The surface covered by this antibody Fv lay on a bacterial flagellar protein, where helices rich in charged residues adjoined a more hydrophobic patch of strands and loop. All the structures and binding outcomes here were predicted by a computer model, and none was measured.

The target sequence: MNDIDIKRISTPITTGIPHRSPQDVADSTSCRSFKDILQERIDTATGVNFSRHAINRVMEREIDLSGENLERLNEAIKLAEEKGLDDTLILLDEAAFIVSVKNNTVITTVNKDEMTGNVFTNIDGTVVI

The starting antibody: VH: EVQLQESGAELMKPGASVKISCKATGYLSVHDTAEWIKQRPGHSLEWIGEILVHFNLPYYNEKVKGKVTFTADASSNTAYMQLSSLTSEDSAVYYCARWDDDNNYWGQGTTLTVSS VL: DIELTQSPATLSVTPGDSVSLSCRASQSVNQILHWYQQKSHESPRLLIKYASTLDSGIPSRFSGSGSGTDFTLSINSVETEDFGVYFCQQTLSSQKTFGGGTKLDIK

Predicted structure:
């Protein structure tokens, strides 16, 4: 964690940034600006991409992607890469992420209700942090 | 080029179950999301839900929860929708649409007829 | 759910006319709104993605505009193959929704 040189994302995310379900935040043009700002800073610091599905779930579920949590996520992806994993489930506190390690891309987030009773396929490992 | 093929038309009795398939040929990435859309005659399009095909991870329209079940087989690029406890209200054309990130593809539709 | 209201319900025009079709959302969907065309007995086809981006292979006479709650699909100089039904769809919410459609008829 301390060895990761990642730029903070949480500062200057500024105008109309949604932290709620899509109904609560869908009227904000800032959703596109927030997504673009987030992706640009991720690309600058780590190269980790977020799919459009992942971004929508992050906004809908108000998942905390502050700079510290983004650094932890990036470290988990690097650990998965070191272990030769391809498609990985990353558990970070109360949130779960499905990540394509090969493409360095967060595909989606998974909450408890989605994990319960569902059988995920093509997950070749799990990283808990 | 990606092409989608849905299973053929179905004639069913009330109370039965049916499983409709949507097979893709061509390359689709791990972003591949199969959407299911219902269209009754004279009605608009109704989003039923979606499944992330590679991961077999479904998301449902809350209004049809308990009526439909989605599954997927990533190795064959095929998504499935099962409808249970059929009624005449389920008679419709069911479309499969795939989004591979920003690319969009549609199947030909599956006509389901539930005779009373 | 985010409701999409399309207007007019039916629009009768002569080939060569220019038209605008409206889609209004009950709450902001930012730019996460798509337009589809459905001809008789055919599957829908994506025309415009993300409010204003023309999908590959779609003629340039189609264009889209808007953000937030008010969106417009424009067809410059309607051709005979353009007659059919046009739907908008928002996909910002995990509960995705379609509008009721606008039928473009020959006058």
């Amino acid at each position: 964690m301390n060895d990761i040189d990642i730029k903070r994302i949480s500062t200057p995310i500024t105008t109309g940034i949604p932290h709620r379900s899509p109904q609560d935040v869908a009227d904000s043009t800032s959703c596109r600006s927030f997504k673009d700002i987030l992706q640009e800073r991720i690309d600058t610091a780590t190269g980790v991409n977020f799919s459009r599905h992942a971004i929508n779930r992050v906004m809908e579920r108000e998942i905390d992607l502050s700079g510290e949590n983004l650094e932890r996520l990036n470290e988990a992806i690097k650990l998965a890469e070191e272990k030769g994993l391809d498609d990985t489930l990353i558990l970070l506190d109360e949130a779960a992420f499905i990540v394509s390690v090969k493409n360095n891309t967060v595909i989606t987030t998974v909450n408890k209700d989605e994990m319960t009773g569902n059988v995920f396929t093509n997950i070749d490992g799990t990283v808990v942090i | 080029e990606v092409q989608l093929q849905e299973s053929g038309a179905e004639l069913m009795k009330p109370g039965a179950s049916v499983k409709i398939s949507c097979k893709a040929t061509g390359y689709l990435s791990v972003h591949d999301t199969a959407e299911w859309i219902k269209q009754r005659p004279g009605h608009s399009l109704e989003w039923i839900g979606e499944i992330l095909v590679h991961f077999n991870l479904p998301y449902y329209n809350e209004k049809v929860k308990g009526k439909v079940t989605f599954t997927a087989d990533a190795s064959s690029n095929t998504a499935y929708m099962q409808l249970s406890s059929l009624t005449s209200e389920d008679s419709a054309v069911y479309y499969c649409a795939r989004w591979d990130d920003d690319n969009n593809y549609w199947g030909q539709g599956t006509t389901l007829t539930v005779s009373s | 759910d985010i409701e999409l209201t399309q207007s007019p319900a039916t629009l009768s025009v002569t080939p060569g006319d220019s038209v605008s079709l409206s889609c209004r959302a009950s709450q902001s969907v930012n730019q996460i709104l798509h337009w589809y065309q459905q001809k008789s007995h055919e599957s829908p086809r994506l025309l415009i993605k993300y409010a204003s981006t023309l999908d590959s292979g779609i003629p340039s006479r189609f264009s889209g505009s808007g953000s937030g709650t008010d969106f417009t699909l424009s067809i410059n100089s309607v051709e005979t193959e353009d007659f059919g039904v046009y739907f908008c769809q928002q996909t910002l919410s995990s509960q995705k929704t379609f509008g009721g459609g606008t039928k473009l008829d020959i006058k």

Numbering is sequential along each chain. Antibody residues carry HC or LC, for heavy or light chain, and unlabelled residues belong to the target. At the outset, CDR-H2 lay across Ile98, Ile107 and the loop around Thr121, while CDR-L3 met the helix bearing Asn56 and Glu60. Each mutant was compared with the parent, meaning the best design up to that point.

## Mutant 1

LC p.Ser28Met/p.Ser94Asn was computed to be unfavorable. LC position 28, in CDR-L1, made no lasting contact with either side chain. In CDR-L3, LC Asn94 still hydrogen-bonded to Glu60 and also leaned on Arg57, but the antibody shifted, and HC Asp102 traded its salt bridge to Arg52 for one to Lys35. This pair alone could not apportion the blame.

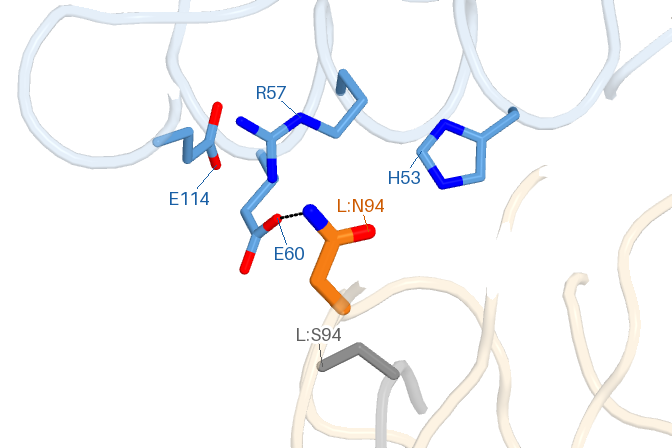
LC p.Ser94Asn near Arg57 and Glu60, with the old side chain gray, the new one orange and target residues blue. Only one of the repeated predictions is pictured each time, with dashes for its possible hydrogen bonds; a bond that most other predictions lack is treated as absent in the text.

## Mutant 2

HC p.Asn56Met was expected to make little difference, so the parent stayed. Methionine rested on Thr121 as asparagine had, suggesting that this CDR-H2 contact did not need an amide.

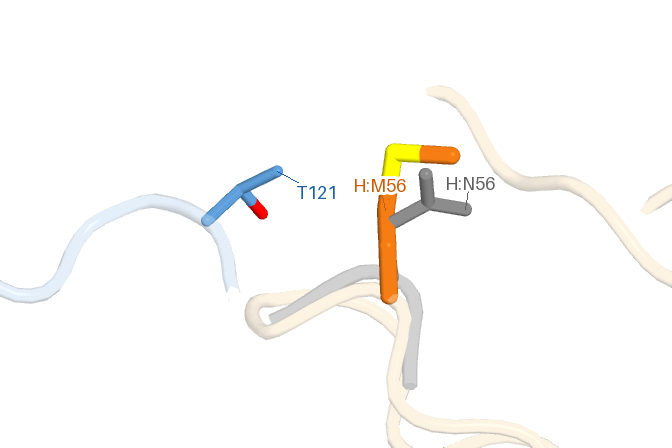
HC p.Asn56Met beside Thr121, with the old binder overlaid on the new pose.

## Mutant 3

HC p.Leu57Asp was expected to hurt. The aspartate still touched Phe120 and added salt bridges to Arg57 and Arg61, but the antibody moved, and HC Leu52 lost His53. The new charge pairs probably could not repay the cost of replacing a hydrophobic partner for Phe120 with a water-loving carboxylate.

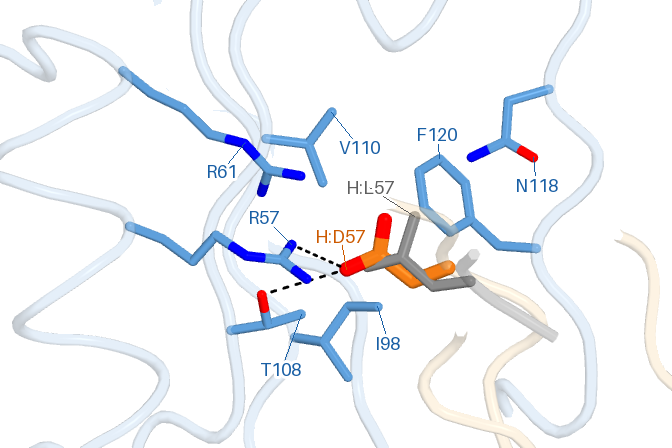
HC p.Leu57Asp among Arg57, Arg61 and Phe120.

## Mutant 4

In CDR-H3, HC p.Asp101Tyr was computed to be strongly unfavorable. Both side chains merely grazed Arg52, and although the pose shifted, the contacts did not explain so large a penalty.

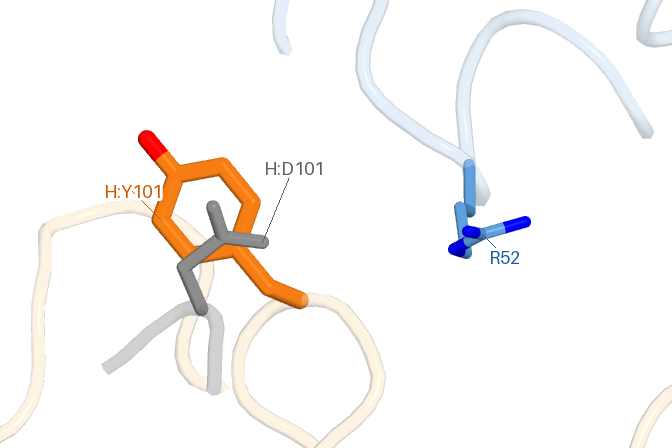
HC p.Asp101Tyr near Arg52.

## Mutant 5

On its own, LC p.Ser94Asn was expected to hurt. Serine's side-chain hydrogen bond to Glu60 gave way to packing and a backbone bond in a shifted pose. The longer amide apparently fitted less well, which may also have accounted for the first mutant.

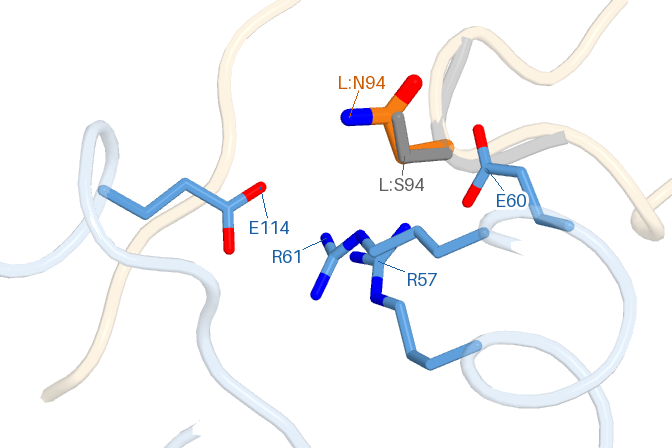
LC p.Ser94Asn near Arg57 and Glu60, with the old binder overlaid.

## Mutant 6

HC p.Leu52Val/p.Leu57Asn was computed to be highly unfavorable. In the parent, HC Leu52 sat against His53 and Thr108, and HC Leu57 against Phe120. The mutant could not be placed reliably on the target. Lost hydrophobic packing was a plausible cause, though neither mutation was tested alone.

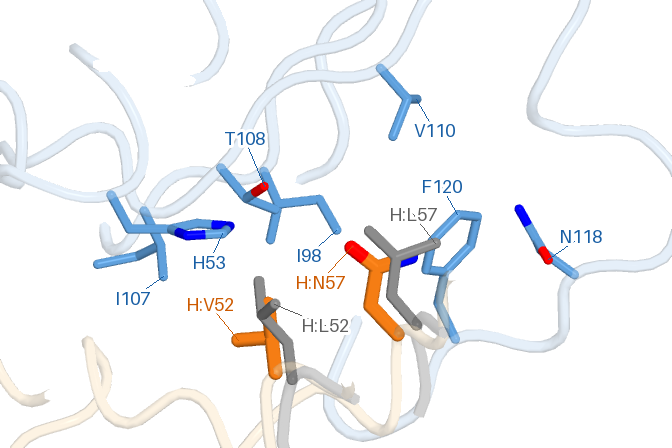
HC p.Leu52Val/p.Leu57Asn with His53, Thr108 and Phe120.

## Mutant 7

LC p.Ser93Thr was computed to be neutral and was not kept. Threonine reached Glu60, where serine had made no persistent contact, but this extra touch from CDR-L3 seemed to add little.

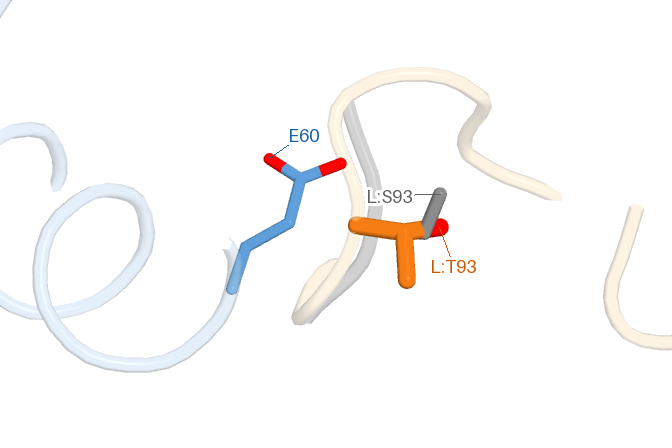
LC p.Ser93Thr beside Glu60, with the old binder overlaid.

## Mutant 8

HC p.Tyr59Phe/LC p.Ser94Tyr was expected neither to help nor to hurt, and the parent stood. Without its hydroxyl, the HC ring kept His53 and Arg57 and exchanged Glu114 for Val110. LC Tyr94 met Glu60 through packing and its backbone, in place of serine's side-chain bond. Opposing effects could have cancelled.

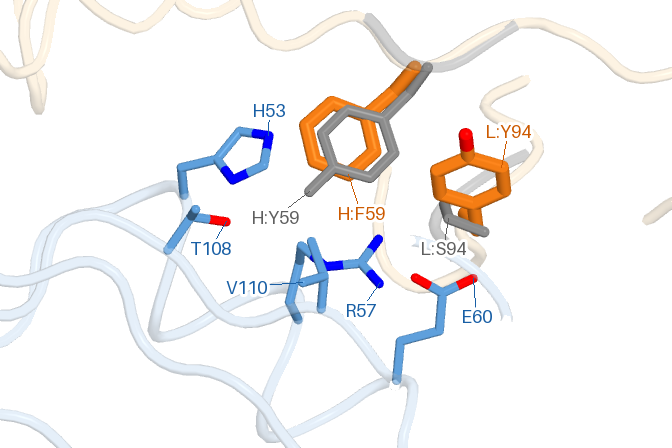
HC p.Tyr59Phe/LC p.Ser94Tyr near His53, Arg57, Glu60 and Val110, with the old binder overlaid.

## Mutant 9

HC p.Phe55Tyr was computed to be favorable, and this mutant became the parent. The CDR-H2 ring still nestled against Asp87, Ile98, Ile107 and Ile123, and its backbone still paired with that of Thr121. The added hydroxyl hydrogen-bonded to Asp87. Tyrosine seemed to suit both parts of this site, offering a ring to the isoleucines and a donor to the acid.

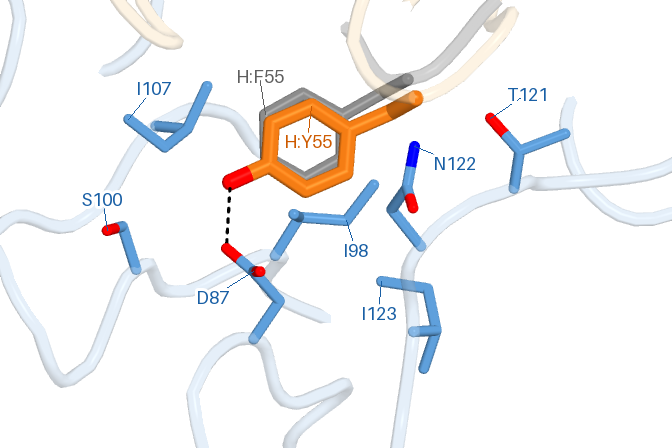
HC p.Phe55Tyr among Asp87, Ile98, Ile107 and Ile123.

## Mutant 10

LC p.Thr91Asp was expected to help and was carried forward. Threonine had offered only a backbone hydrogen bond to Asn56. Aspartate kept it, bonded to Asn56 through its side chain too, and formed a salt bridge with Arg52, while HC Asp102 gained one with Lys35. A carboxylate in CDR-L3 probably complemented this positive, polar face of the helix.

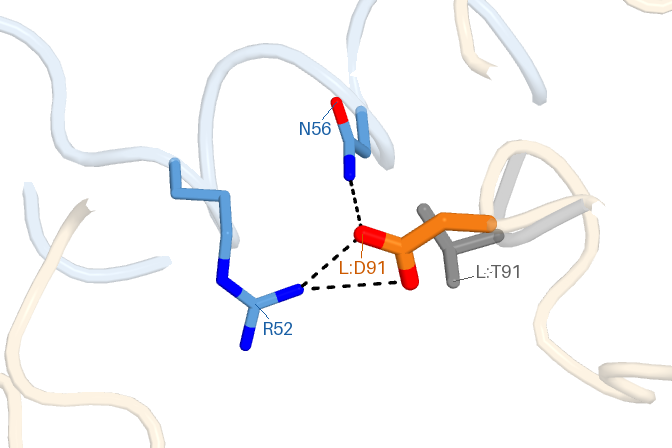
LC p.Thr91Asp beside Arg52 and Asn56, with the old binder overlaid.

## Mutant 11

LC p.Ser52Leu/p.Ser94Tyr was computed to be unfavorable. The CDR-L2 leucine only brushed Arg32, and the tyrosine gave up serine's side-chain bond to Glu60. Elsewhere, HC His54 lost its bond to Asp87. Because LC Tyr94 had also appeared in a neutral pair, it could not clearly take the blame.

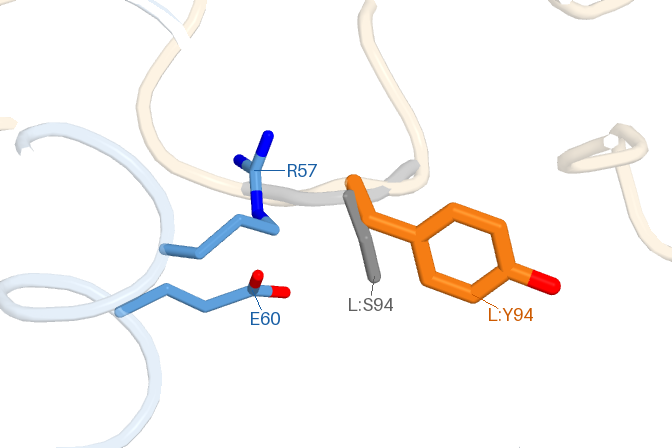
LC p.Ser94Tyr near Arg57 and Glu60, with the old binder overlaid.

## Mutant 12

Together, HC p.His31Glu/p.Asn56Gly were expected to help, and both passed into the parent. In CDR-H1, glutamate kept histidine's contact with Ser51 but let go of Thr105 and Ile107. Glycine replaced asparagine's packing against Thr121 with a backbone hydrogen bond. Its flexibility may have let CDR-H2 settle, or the acid may have suited the neighborhood of Arg52, but neither mutation could be credited alone.

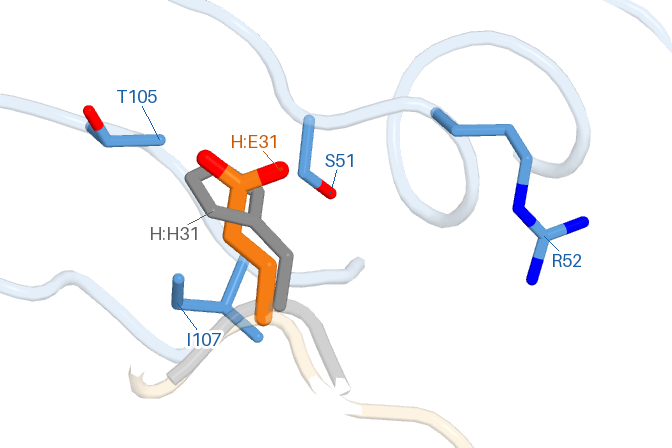
HC p.His31Glu near Ser51, Arg52, Thr105 and Ile107.

## Mutant 13

HC p.Tyr55Ser was expected to hurt. Serine scarcely reached Ile98, Thr121 and Asn122, and both the isoleucine packing and the bond to Asp87 disappeared. A hydroxyl apparently did little without a ring to fill the site and position it.

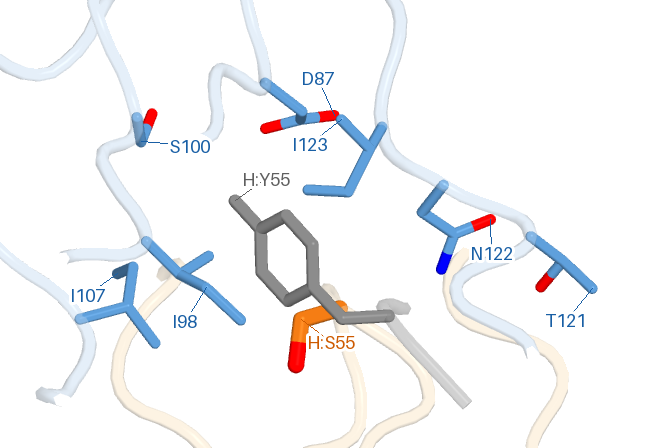
HC p.Tyr55Ser among Asp87, Ile98, Ile107 and Thr121.

## Mutant 14

For LC p.Gln31Glu/p.Ser94Thr, computed binding was essentially unchanged, and the parent remained. The CDR-L1 glutamate made only faint contact with Phe34, where glutamine had packed. Threonine kept the backbone bond to Glu60 and lost the side-chain one, perhaps compensating by touching Arg57.

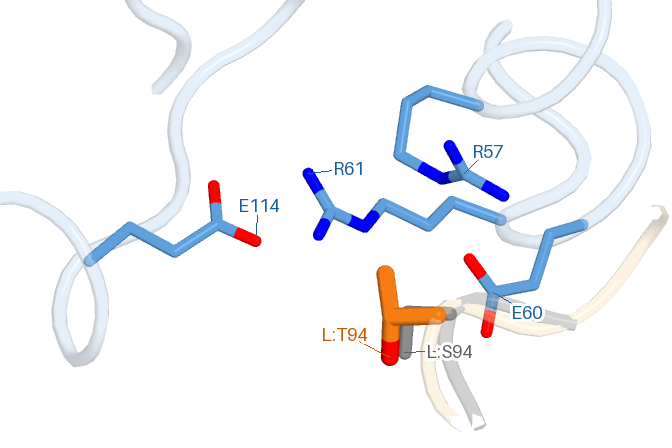
LC p.Ser94Thr near Arg57 and Glu60.

## Mutant 15

HC p.Leu52Tyr was computed to be unfavorable. Tyrosine retained His53 and Thr108, reached Ile107 and hydrogen-bonded to Thr108, yet HC Tyr59 lost its own contact with His53. The larger ring may have gained its contacts at a neighbor's expense.

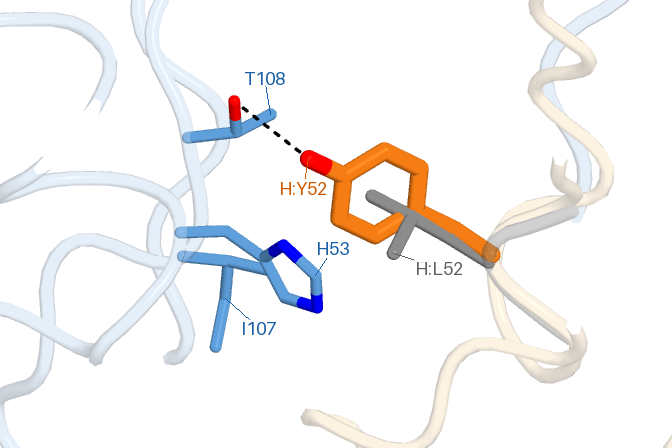
HC p.Leu52Tyr against His53, Ile107 and Thr108.

## Mutant 16

HC p.His54Tyr/LC p.Asn30Ile was expected to leave binding about the same and was set aside. Tyrosine reproduced histidine's bonds to Asp87, Thr121 and Asn122, suggesting that either polar ring could serve. In CDR-L1, isoleucine added Phe34 to the existing Met59 contact, with no evident benefit to the pair.

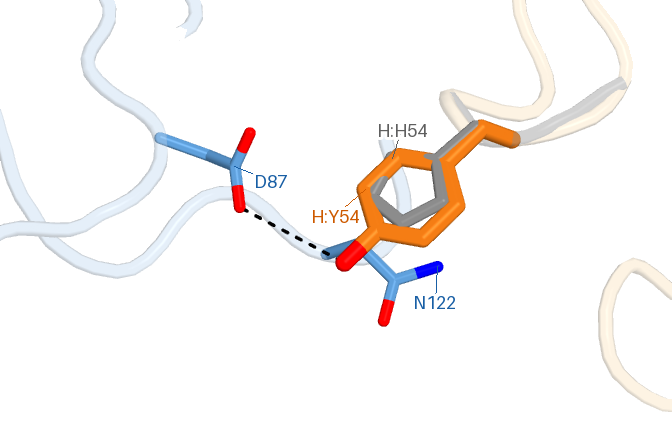
HC p.His54Tyr beside Asp87 and Asn122.

## Mutant 17

HC p.Tyr55Arg/LC p.Lys96Asp was expected to hurt severely. In CDR-L3, aspartate replaced a lysine lying close to the like charges of Arg52 and Arg57, and formed a salt bridge with Arg52. But the antibody sat in a different pose, with HC Arg55 paired to Glu60 and Glu62, away from the isoleucines. Losing the aromatic anchor probably mattered, although the two effects were not separated.

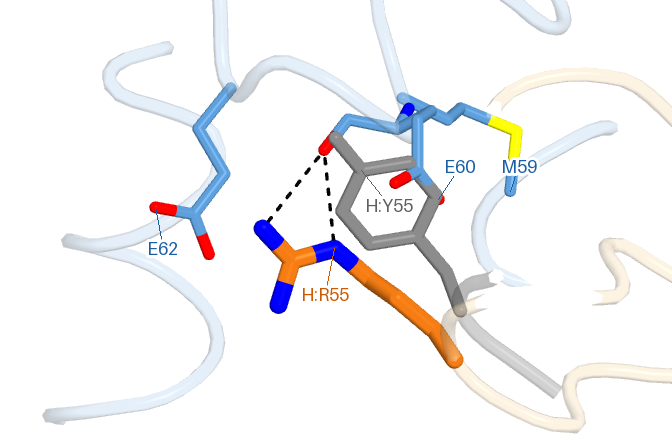
HC p.Tyr55Arg near Met59, Glu60 and Glu62, with the old binder overlaid.

## What the target asked for

The best design was mutant 12, carrying HC p.His31Glu/p.Phe55Tyr/p.Asn56Gly and LC p.Thr91Asp. It was computed to be far more favorable than the start, with a confidently predicted interface.

Its sequence: VH: EVQLQESGAELMKPGASVKISCKATGYLSVEDTAEWIKQRPGHSLEWIGEILVHYGLPYYNEKVKGKVTFTADASSNTAYMQLSSLTSEDSAVYYCARWDDDNNYWGQGTTLTVSS VL: DIELTQSPATLSVTPGDSVSLSCRASQSVNQILHWYQQKSHESPRLLIKYASTLDSGIPSRFSGSGSGTDFTLSINSVETEDFGVYFCQQDLSSQKTFGGGTKLDIK

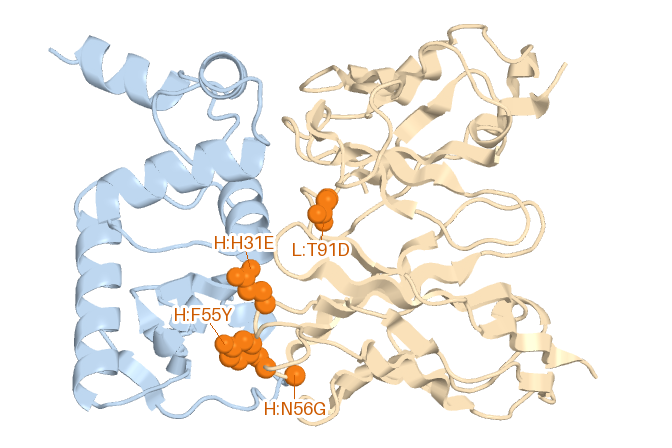
The final complex, with the target pale blue, the antibody pale orange and side chains that differ from the start as orange spheres.

On the hydrophobic patch, the predictions favored tyrosine at HC 55, lying among Ile98, Ile107 and Ile123 and bonding to Asp87. Around it, they favored leucines at HC 52 and HC 57, a hydrogen-bonding ring at HC 54, and glycine at HC 56 together with glutamate at HC 31. On the helix, they favored aspartate at LC 91, facing Arg52 and Asn56, and nothing tried at LC 94 improved on serine beside Glu60.

They disfavored shrinking the HC 55 anchor, placing aspartate at HC 57 or asparagine at LC 94, and putting tyrosine at HC 52 or HC 101. The pairs that replaced both leucines or brought arginine to HC 55 fared especially poorly. New salt bridges were predicted to pay off only while the hydrophobic side chains of CDR-H2 stayed in place.